User: I have two chains. This is the target, the CutA1 divalent ion tolerance protein from Methanococcus voltae: MILIYSTFPSLNSAKSISELLLEKKLIFCANFWEHNSLYLGKTSDTLDYNEKILKNMDDGNSQIITSYEVGVVYKTSSKNWNELCNLFSEIHPYSTPILLKINVEELNSEFKEHLSNYGFK
And this is the starting minibinder, 81 residues long: NKLLREFREAVRIAIKAQEAAKKKREASEDGEEAYQEMLEIGEIIIRSFVRNAGMTEEQGDQLVDALKSGMSAEEMLALAQ

Structure prediction before any mutation:
């Protein structure tokens, strides 16, 4: 079993992508939540979606960006990682989305059995 | 204006799916089959987004027709003006 973390610009984009992945049985579950983000940007970058400049930094080239986002964690099998990466490169709304893979060392036996009933391990 | 933001986001979904479809068509000898498969994926996402956003079925039909007709990104962006 693995978890995959990503972020989306809206609840509706997170929901619609999650529905596709569930329909294709590429994930067992998606958990998502609204949040705000702060991160580095370049003054030359174009702002997108919900991005705003929080402040310009003293080096003249950098800025802190603030944004509203939706975080998502998918529960799936490690065998689906490459297919999910490929699909996300095609359909994810961000130009450079984060996808990070988290290996699950252990989970409770009842949930492990539940996942196996849906073809996930 | 909320509905306009949702419509603009759905337009961007359609553009992304069509660009991916065109790229897949160029990448293989059976590119037309890969193209049609990607358009079907795009349709599923658009229909789901339209439903989740509370957009009309007519708006969904418009975007799916634009996607499947091969409308340019520039033309699709104009729909959101």
């Amino acid at each position: 079993m693995i978890l995959i973390y990503s972020t989306f610009p809206s609840l509706n984009s997170a929901k619609s992508i999650s529905e596709l992945l569930l329909e294709k049985k590429l994930i067992f579950c998606a958990n998502f939540w609204e949040h705000n983000s702060l991160y580095l940007g370049k003054t030359s970058d174009t702002l997108d979606y919900n991005e705003k400049i929080l402040k310009n930094m003293d080096d003249g080239n950098s800025q802190i960006i603030t944004s509203y986002e939706v975080g998502v964690v998918y529960k799936t099998s490690s065998k689906n990682w490459n297919e999910l990466c490929n699909l996300f490169s095609e359909i994810h709304p961000y130009s450079t989305p984060i996808l990070l893979k988290i290996n699950v060392e252990e989970l409770n036996s009842e949930f492990k059995e539940h996942l196996s009933n849906y073809g996930f391990k | 204006n909320k509905l306009l933001r949702e419509f603009r986001e759905a337009v961007r979904i359609a553009i992304k799916a069509q660009e991916a479809a065109k790229k897949k068509r160029e990448a293989s000898e059976d590119g037309e089959e890969a193209y049609q498969e990607m358009l079907e994926i795009g349709e599923i996402i658009i229909r789901s987004f339209v439903r989740n956003a509370g957009m009309t079925e007519e708006q969904g039909d418009q975007l799916v027709d634009a996607l499947k007709s091969g409308m340019s990104a520039e033309e699709m962006l104009a729909l959101a003006q």
Where on the target does the binder sit, and what holds it there?

Advisor: Everything here, structures and outcomes alike, is computed; changes in binding are predicted, and nobody has measured them. In the model, two binder helices lie across two target helices and nearby loops. Binder helix 1 runs past target residues N12, S13, D48, Y49 and E90 to Y94. Its R12 forms a salt bridge with D48, E9 hydrogen-bonds to S10 and S13, and K16 reaches the backbone of H92 and Y94. Binder helix 2 sets I41, I44 and I45 against target L20, while R51 pairs with target E19. So the site mixes a greasy strip with charged and polar edges.

User: The first candidate carries two mutations, I46V in helix 2 and A53G in a loop. I46 has no steady target contact, and A53 only grazes target N12. Is it predicted to improve on the starting design?

Advisor: Yes, an improvement is predicted, and both mutations carry forward into the current lead. V46 still has no steady contact and G53 still just grazes N12. Binder E9 now packs against target P9, Y49 and P93, but the contacts at the mutated positions don't explain the gain, and the pair can't be separated here.

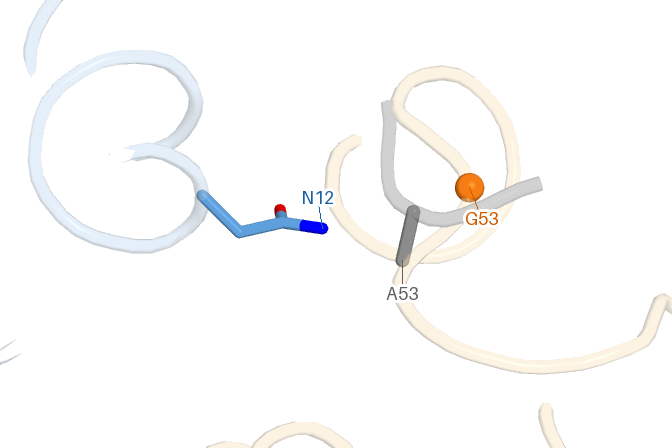
The A53G mutation beside target N12, with the old side chain in gray, the new one in orange and target residues in blue. Only one of the repeated predictions is pictured each time, with dashes for its possible hydrogen bonds; a bond that most other predictions lack is treated as absent in the text.

User: Next, V46I alone, which puts the original isoleucine back. V46 has no steady target contact. Pick the right word for its binding: stronger or weaker?

Advisor: Neither; it is predicted to be about equal, so the lead keeps V46. I46 makes no steady contact either, which fits a position that hardly matters to the interface. It also suggests that A53G accounts for most of the earlier gain.

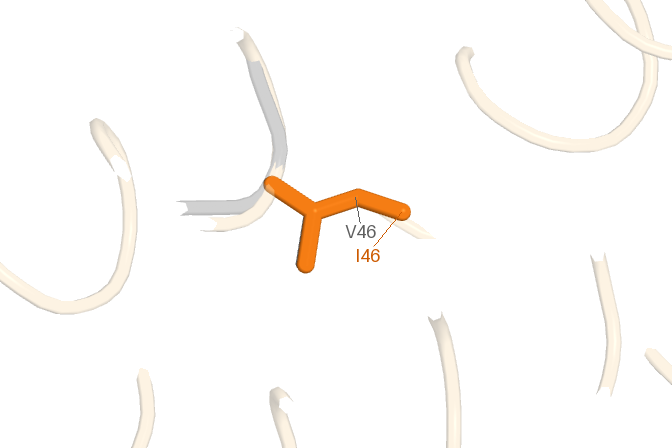
The V46I mutation in helix 2, with no target residue close enough to be drawn.

User: Now E9F with K16R. E9 packs on target P9, Y49 and P93 and hydrogen-bonds to S10 and S13. K16 packs on E90 and H92, and its side chain hydrogen-bonds to the backbone of H92 and Y94. Should I prioritize this pair when choosing which binders to make?

Advisor: No, deprioritize it; predicted binding falls, and the lead is unchanged. F9 packs on P9, S10 and Y49 but loses P93 and both serine hydrogen bonds. R16 now bonds to the backbone of S89 and H92, no longer Y94. Those lost contacts may be the cost, though the two mutations can't be told apart.

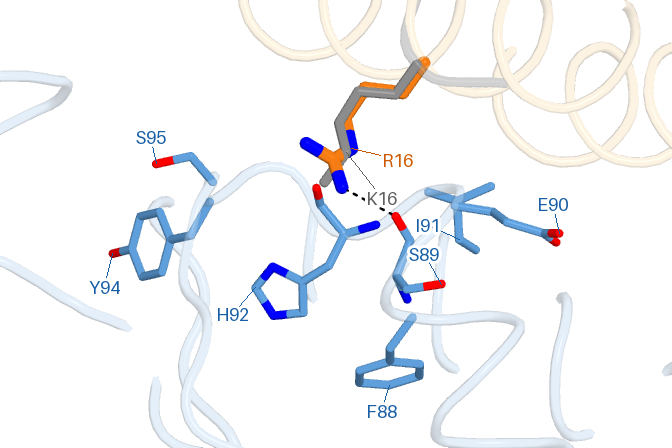
The K16R mutation near target E90, I91, H92 and Y94.

User: The next candidate has R12L and I13W. R12 forms a salt bridge with target D48 and both hydrogen-bonds to and packs on Y49; I13 packs on I91 and P93. Is it predicted to beat the current lead?

Advisor: No, it is a large step backward in the predictions, and the lead stays. L12 has only marginal contact with Y49, while W13 keeps I91 and P93 and adds a hydrogen bond to the backbone of I91. A likely reason is that uncharged leucine leaves D48 without its partner, but W13 may contribute.

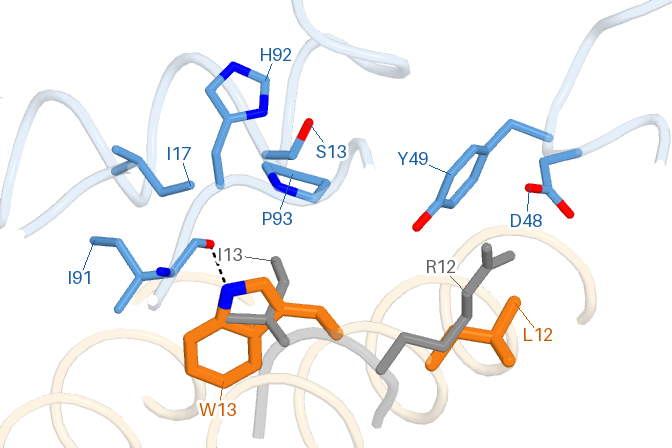
The R12L and I13W mutations near target D48, Y49, I91 and P93.

User: What about E6Y with A17V? E6 hydrogen-bonds to and packs on target N12, and A17 shares a backbone-to-backbone hydrogen bond with E90. Stronger or weaker?

Advisor: Neither; binding is predicted to be about equal, and the lead is kept. Y6 packs on S10 and N12 without the hydrogen bond. V17 loses its backbone bond and sits only at the margin of E90 and I91. Perhaps tyrosine's added packing offsets the lost polar contacts, but the contacts don't settle it.

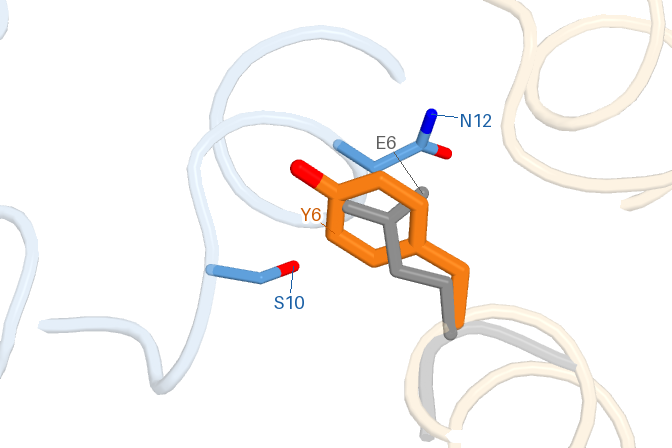
The E6Y mutation near target S10 and N12.

User: Then R12E with G53E. R12 has its salt bridge to target D48 and its contacts with Y49, and G53 grazes N12. Should I prioritize this one?

Advisor: No, deprioritize it; the predicted loss is large, and the lead stands. The model can't place this binder with confidence, so there are no new contacts to read. Glutamate at position 12 would bring a negative charge toward negative D48, a plausible cause, though G53E came along and can't be cleared.

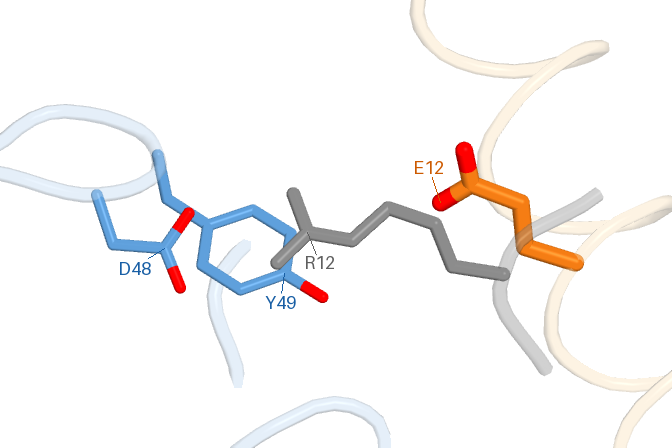
The R12E mutation near target D48 and Y49.

User: Next, I45V and F49Y, both in helix 2. I45 packs on target L20 and I91. F49 packs on N12, S13 and S16, and its backbone hydrogen-bonds to S16. Is this variant predicted to be an improvement?

Advisor: No, a step backward is predicted, so neither mutation is kept. V45 packs on I17 and L20 but loses I91, while Y49 of the binder keeps all of F49's contacts. The smaller valine probably fills the greasy strip less well, but the tyrosine can't be ruled out.

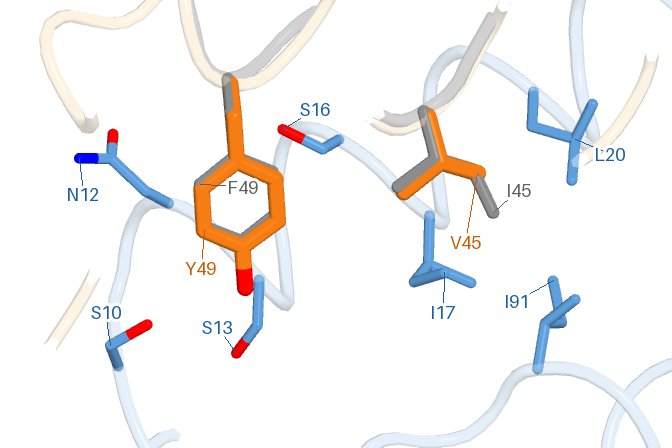
The I45V and F49Y mutations near target N12, S13, S16, L20 and I91.

User: Consider N52D. N52 packs on target K15, hydrogen-bonds to S16 and E19, and makes a backbone hydrogen bond to N12. Stronger or weaker?

Advisor: Neither; it is predicted to bind about equally, and N52 remains in the lead. D52 packs on K15 and forms a salt bridge with it, but the bonds to N12, S16 and E19 go. The new charge pairing seems to be offset by those losses.

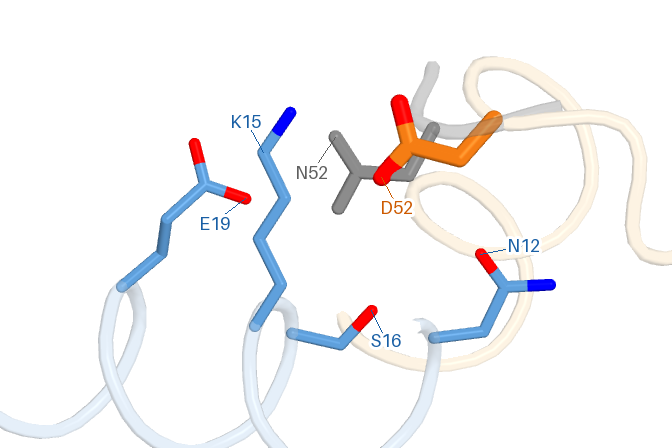
The N52D mutation near target N12, K15, S16 and E19.

User: Now E6Y by itself. E6 hydrogen-bonds to and packs on target N12. Should I prioritize it?

Advisor: No particular reason to; predicted binding is essentially unchanged, and the lead keeps E6. Y6 again packs on S10 and N12 without the hydrogen bond. Packing may stand in for the polar contact, so this position looks tolerant.

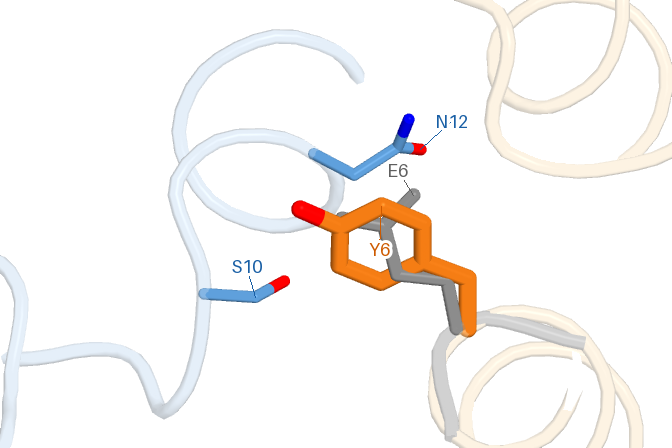
The E6Y mutation, made alone, near target S10 and N12.

User: And E33K? E33 has no steady target contact. Is it predicted to improve on the current lead?

Advisor: No, the two come out roughly equal in the predictions, and the lead doesn't change. K33 touches nothing steadily either. Even a full charge reversal probably matters little this far from the target.

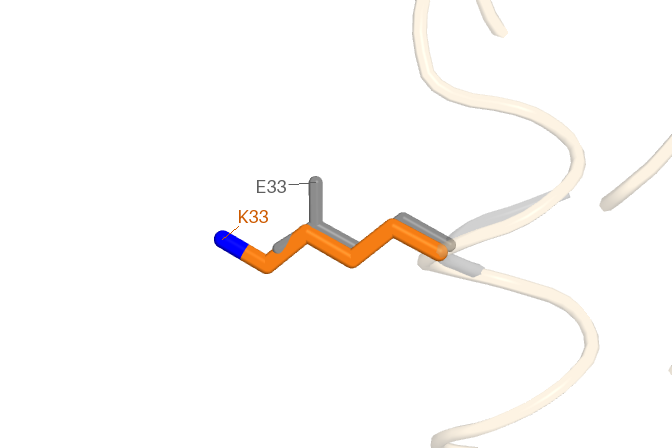
The E33K mutation in helix 2, with no target residue close enough to be drawn.

User: The next candidate pairs R12M with I45K. R12 holds target D48 and Y49, and I45 packs on L20 and I91. Stronger or weaker?

Advisor: Weaker, by a large predicted margin; the lead is retained. The binder has no confidently modelled position, so no new contacts can be described. Methionine can't form a salt bridge with D48, and lysine puts a charge against greasy L20 and I91. Either could be responsible.

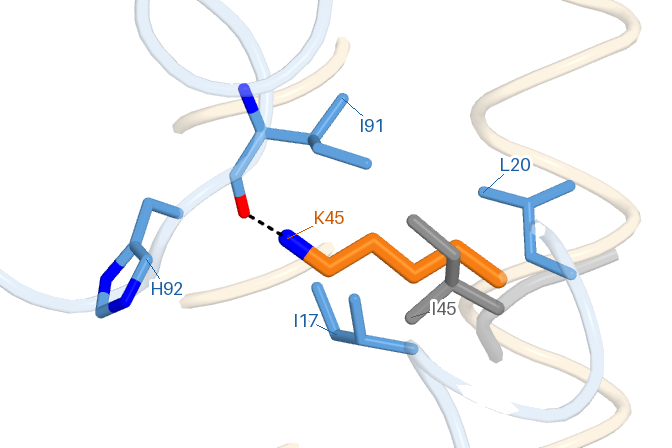
The I45K mutation near target I17, L20 and I91.

User: What of R5Y with G54N? In this comparison R5 has no steady target contact, and G54 grazes N12. Should I prioritize it?

Advisor: No, deprioritize it; binding is predicted to fall far, and both mutations are dropped. Y5 gains no steady contact. N54 does pack on and hydrogen-bond to N12, yet binder E9 loses its packing on P9, Y49 and P93. Losing that packing may outweigh the new bond, but the pair leaves the blame open.

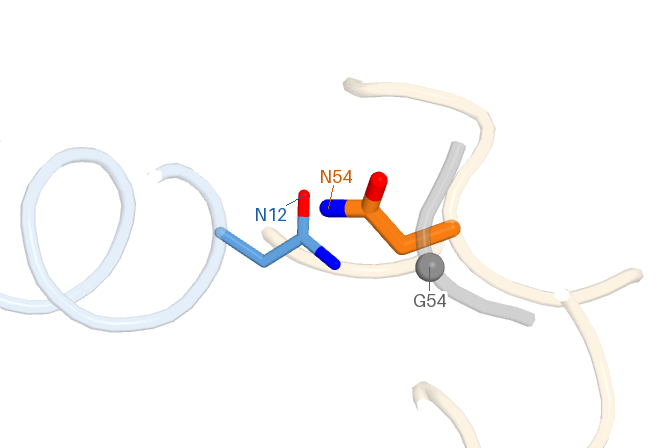
The G54N mutation beside target N12.

User: Try E9I alone. E9 packs on target P9, Y49 and P93 and hydrogen-bonds to S10 and S13. Is it predicted to be an improvement?

Advisor: Yes, an improvement is predicted, and I9 joins the current lead. It keeps the packing on P9, Y49 and P93 while giving up both serine hydrogen bonds. A greasy side chain probably suits the two prolines and the tyrosine ring better than a charged one.

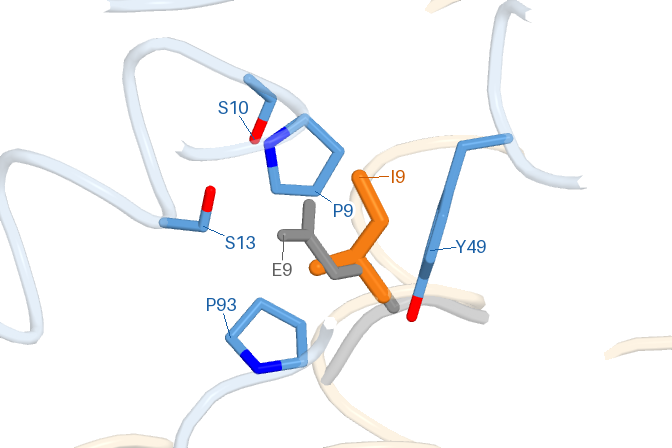
The E9I mutation near target P9, S10, S13, Y49 and P93.

User: On this lead, take R5E with A17V. R5 hydrogen-bonds to target N50, and A17 has the backbone-to-backbone bond with E90. Stronger or weaker?

Advisor: Neither; the prediction is about equal, so the lead stays put. E5 has no steady contact, and V17 sits only at the edge of E90 and I91. The contacts alone would suggest some loss, so they don't explain the tie; perhaps the lost bonds contribute little.

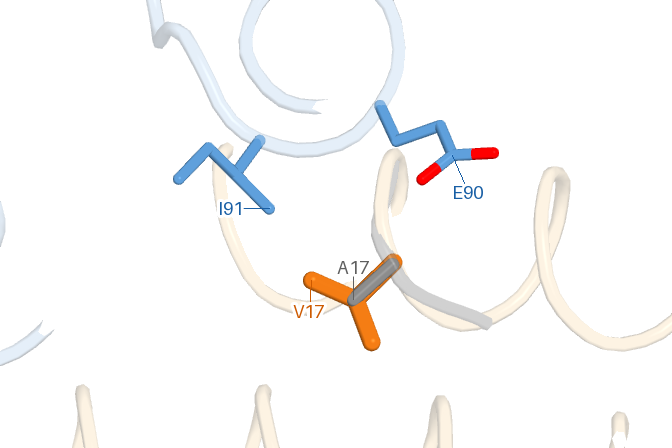
The A17V mutation near target E90 and I91.

User: K24R next. K24 forms a salt bridge with target E90. Should I prioritize it?

Advisor: No particular reason to; binding is predicted to be unchanged, and K24 is kept. R24 makes the same salt bridge with E90. One positive side chain has replaced another, which probably explains the tie.

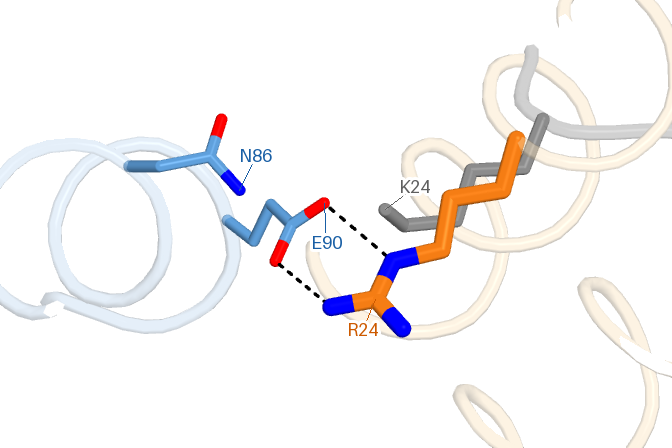
The K24R mutation near target N86 and E90.

User: Then I13L with I44R. I13 packs on target I91 and P93, and I44 packs on L20. Is the pair predicted to beat the current lead?

Advisor: No, a step backward is predicted, and the lead holds. L13 keeps P93 but loses I91, while R44 still packs on L20. A charged arginine is probably a poor match for that greasy leucine, though L13 may share the cost.

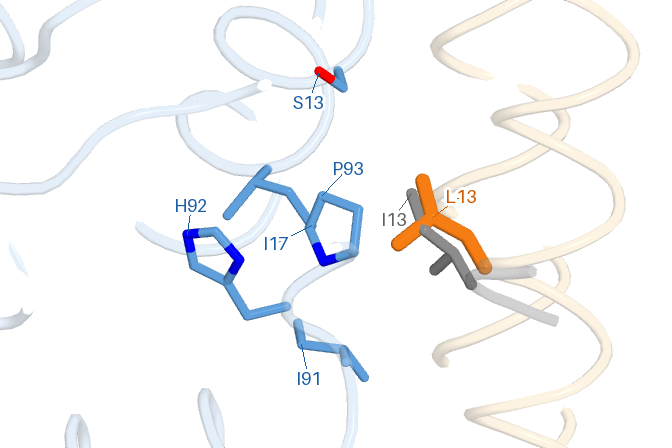
The I13L mutation near target I91 and P93.

User: Now I9M with K16Q. I9 packs on target P9, Y49 and P93. K16 packs on E90 and H92 and hydrogen-bonds through its side chain to the backbone of H92 and Y94. Stronger or weaker?

Advisor: Weaker, according to the predictions, so both mutations are left out. M9 packs on P9, S10 and Y49 but misses P93. Q16 keeps only the bond to the backbone of H92. Glutamine also lacks lysine's positive charge near E90, a likely cost, but the two changes can't be separated.

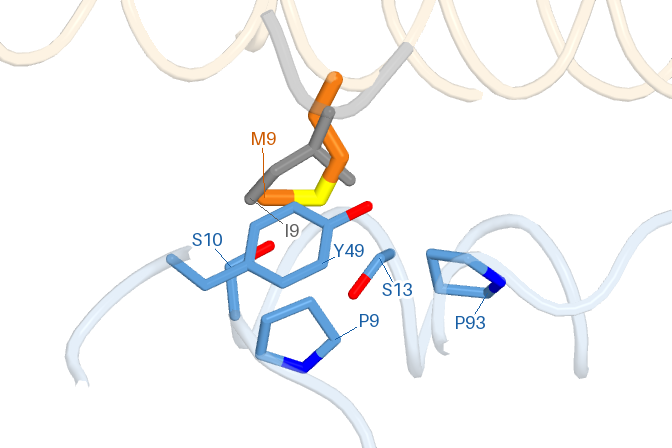
The I9M mutation near target P9, S10, Y49 and P93.

User: And R5Y by itself? R5 hydrogen-bonds to target N50. Should I prioritize it?

Advisor: No particular reason to; predicted binding is about the same, and R5 stays. Y5 keeps the bond to N50, adds one to the backbone of P9, and packs on P9 and Y49. Why these extra contacts bring no gain isn't clear. The tie does shift suspicion for the earlier R5Y and G54N loss toward G54N, although that pair was built on the lead before E9I.

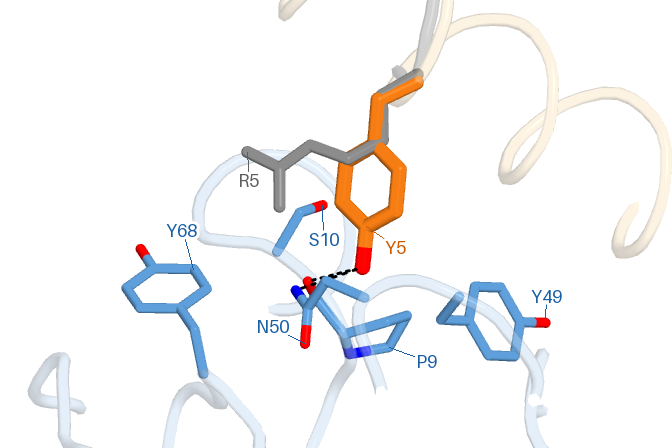
The R5Y mutation near target P9, S10, Y49 and N50.

User: Which design comes out best overall?

Advisor: The starting design with I46V, A53G and E9I, which is predicted to bind far better than the start: NKLLREFRIAVRIAIKAQEAAKKKREASEDGEEAYQEMLEIGEIIVRSFVRNGGMTEEQGDQLVDALKSGMSAEEMLALAQ

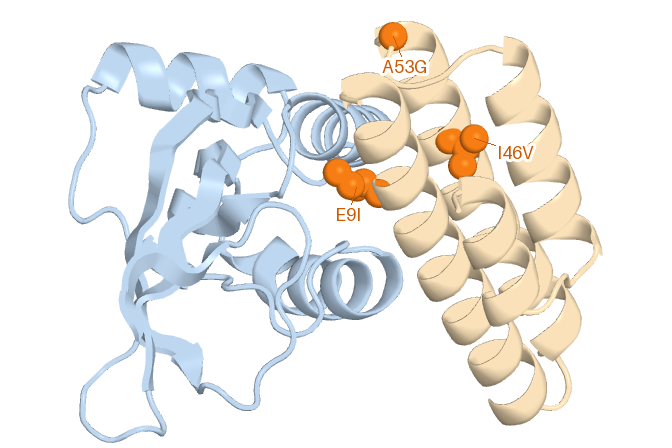
The whole final complex, with the target in pale blue, the binder in pale orange, and the side chains that differ from the start shown as orange spheres.

User: So what does this target want from a binder?

Advisor: The predictions favor a greasy center with well-placed charges around it. At position 12 they favor arginine, facing target D48 and Y49: leucine, glutamate and methionine all came with large losses, though each had a partner mutation. At position 9 they favor isoleucine against P9, Y49 and P93. Phenylalanine and methionine sat in weaker candidates, but always alongside a change at K16. That lysine is best kept for E90 and the backbone of H92 and Y94, with the same doubt.

In helix 2, I41, I44 and I45 should stay greasy to cover L20 and its neighbors; the candidates with a charge at 44 or 45 lost predicted binding, again in pairs. Positive side chains suit the acidic spots, with K24 or R24 at E90 and R51 at E19. In the loop, glycine looks favorable at 53, and asparagine at 54 is best avoided. Positions 5, 6, 33 and 46 tolerate change, so they are poor places to look for large gains.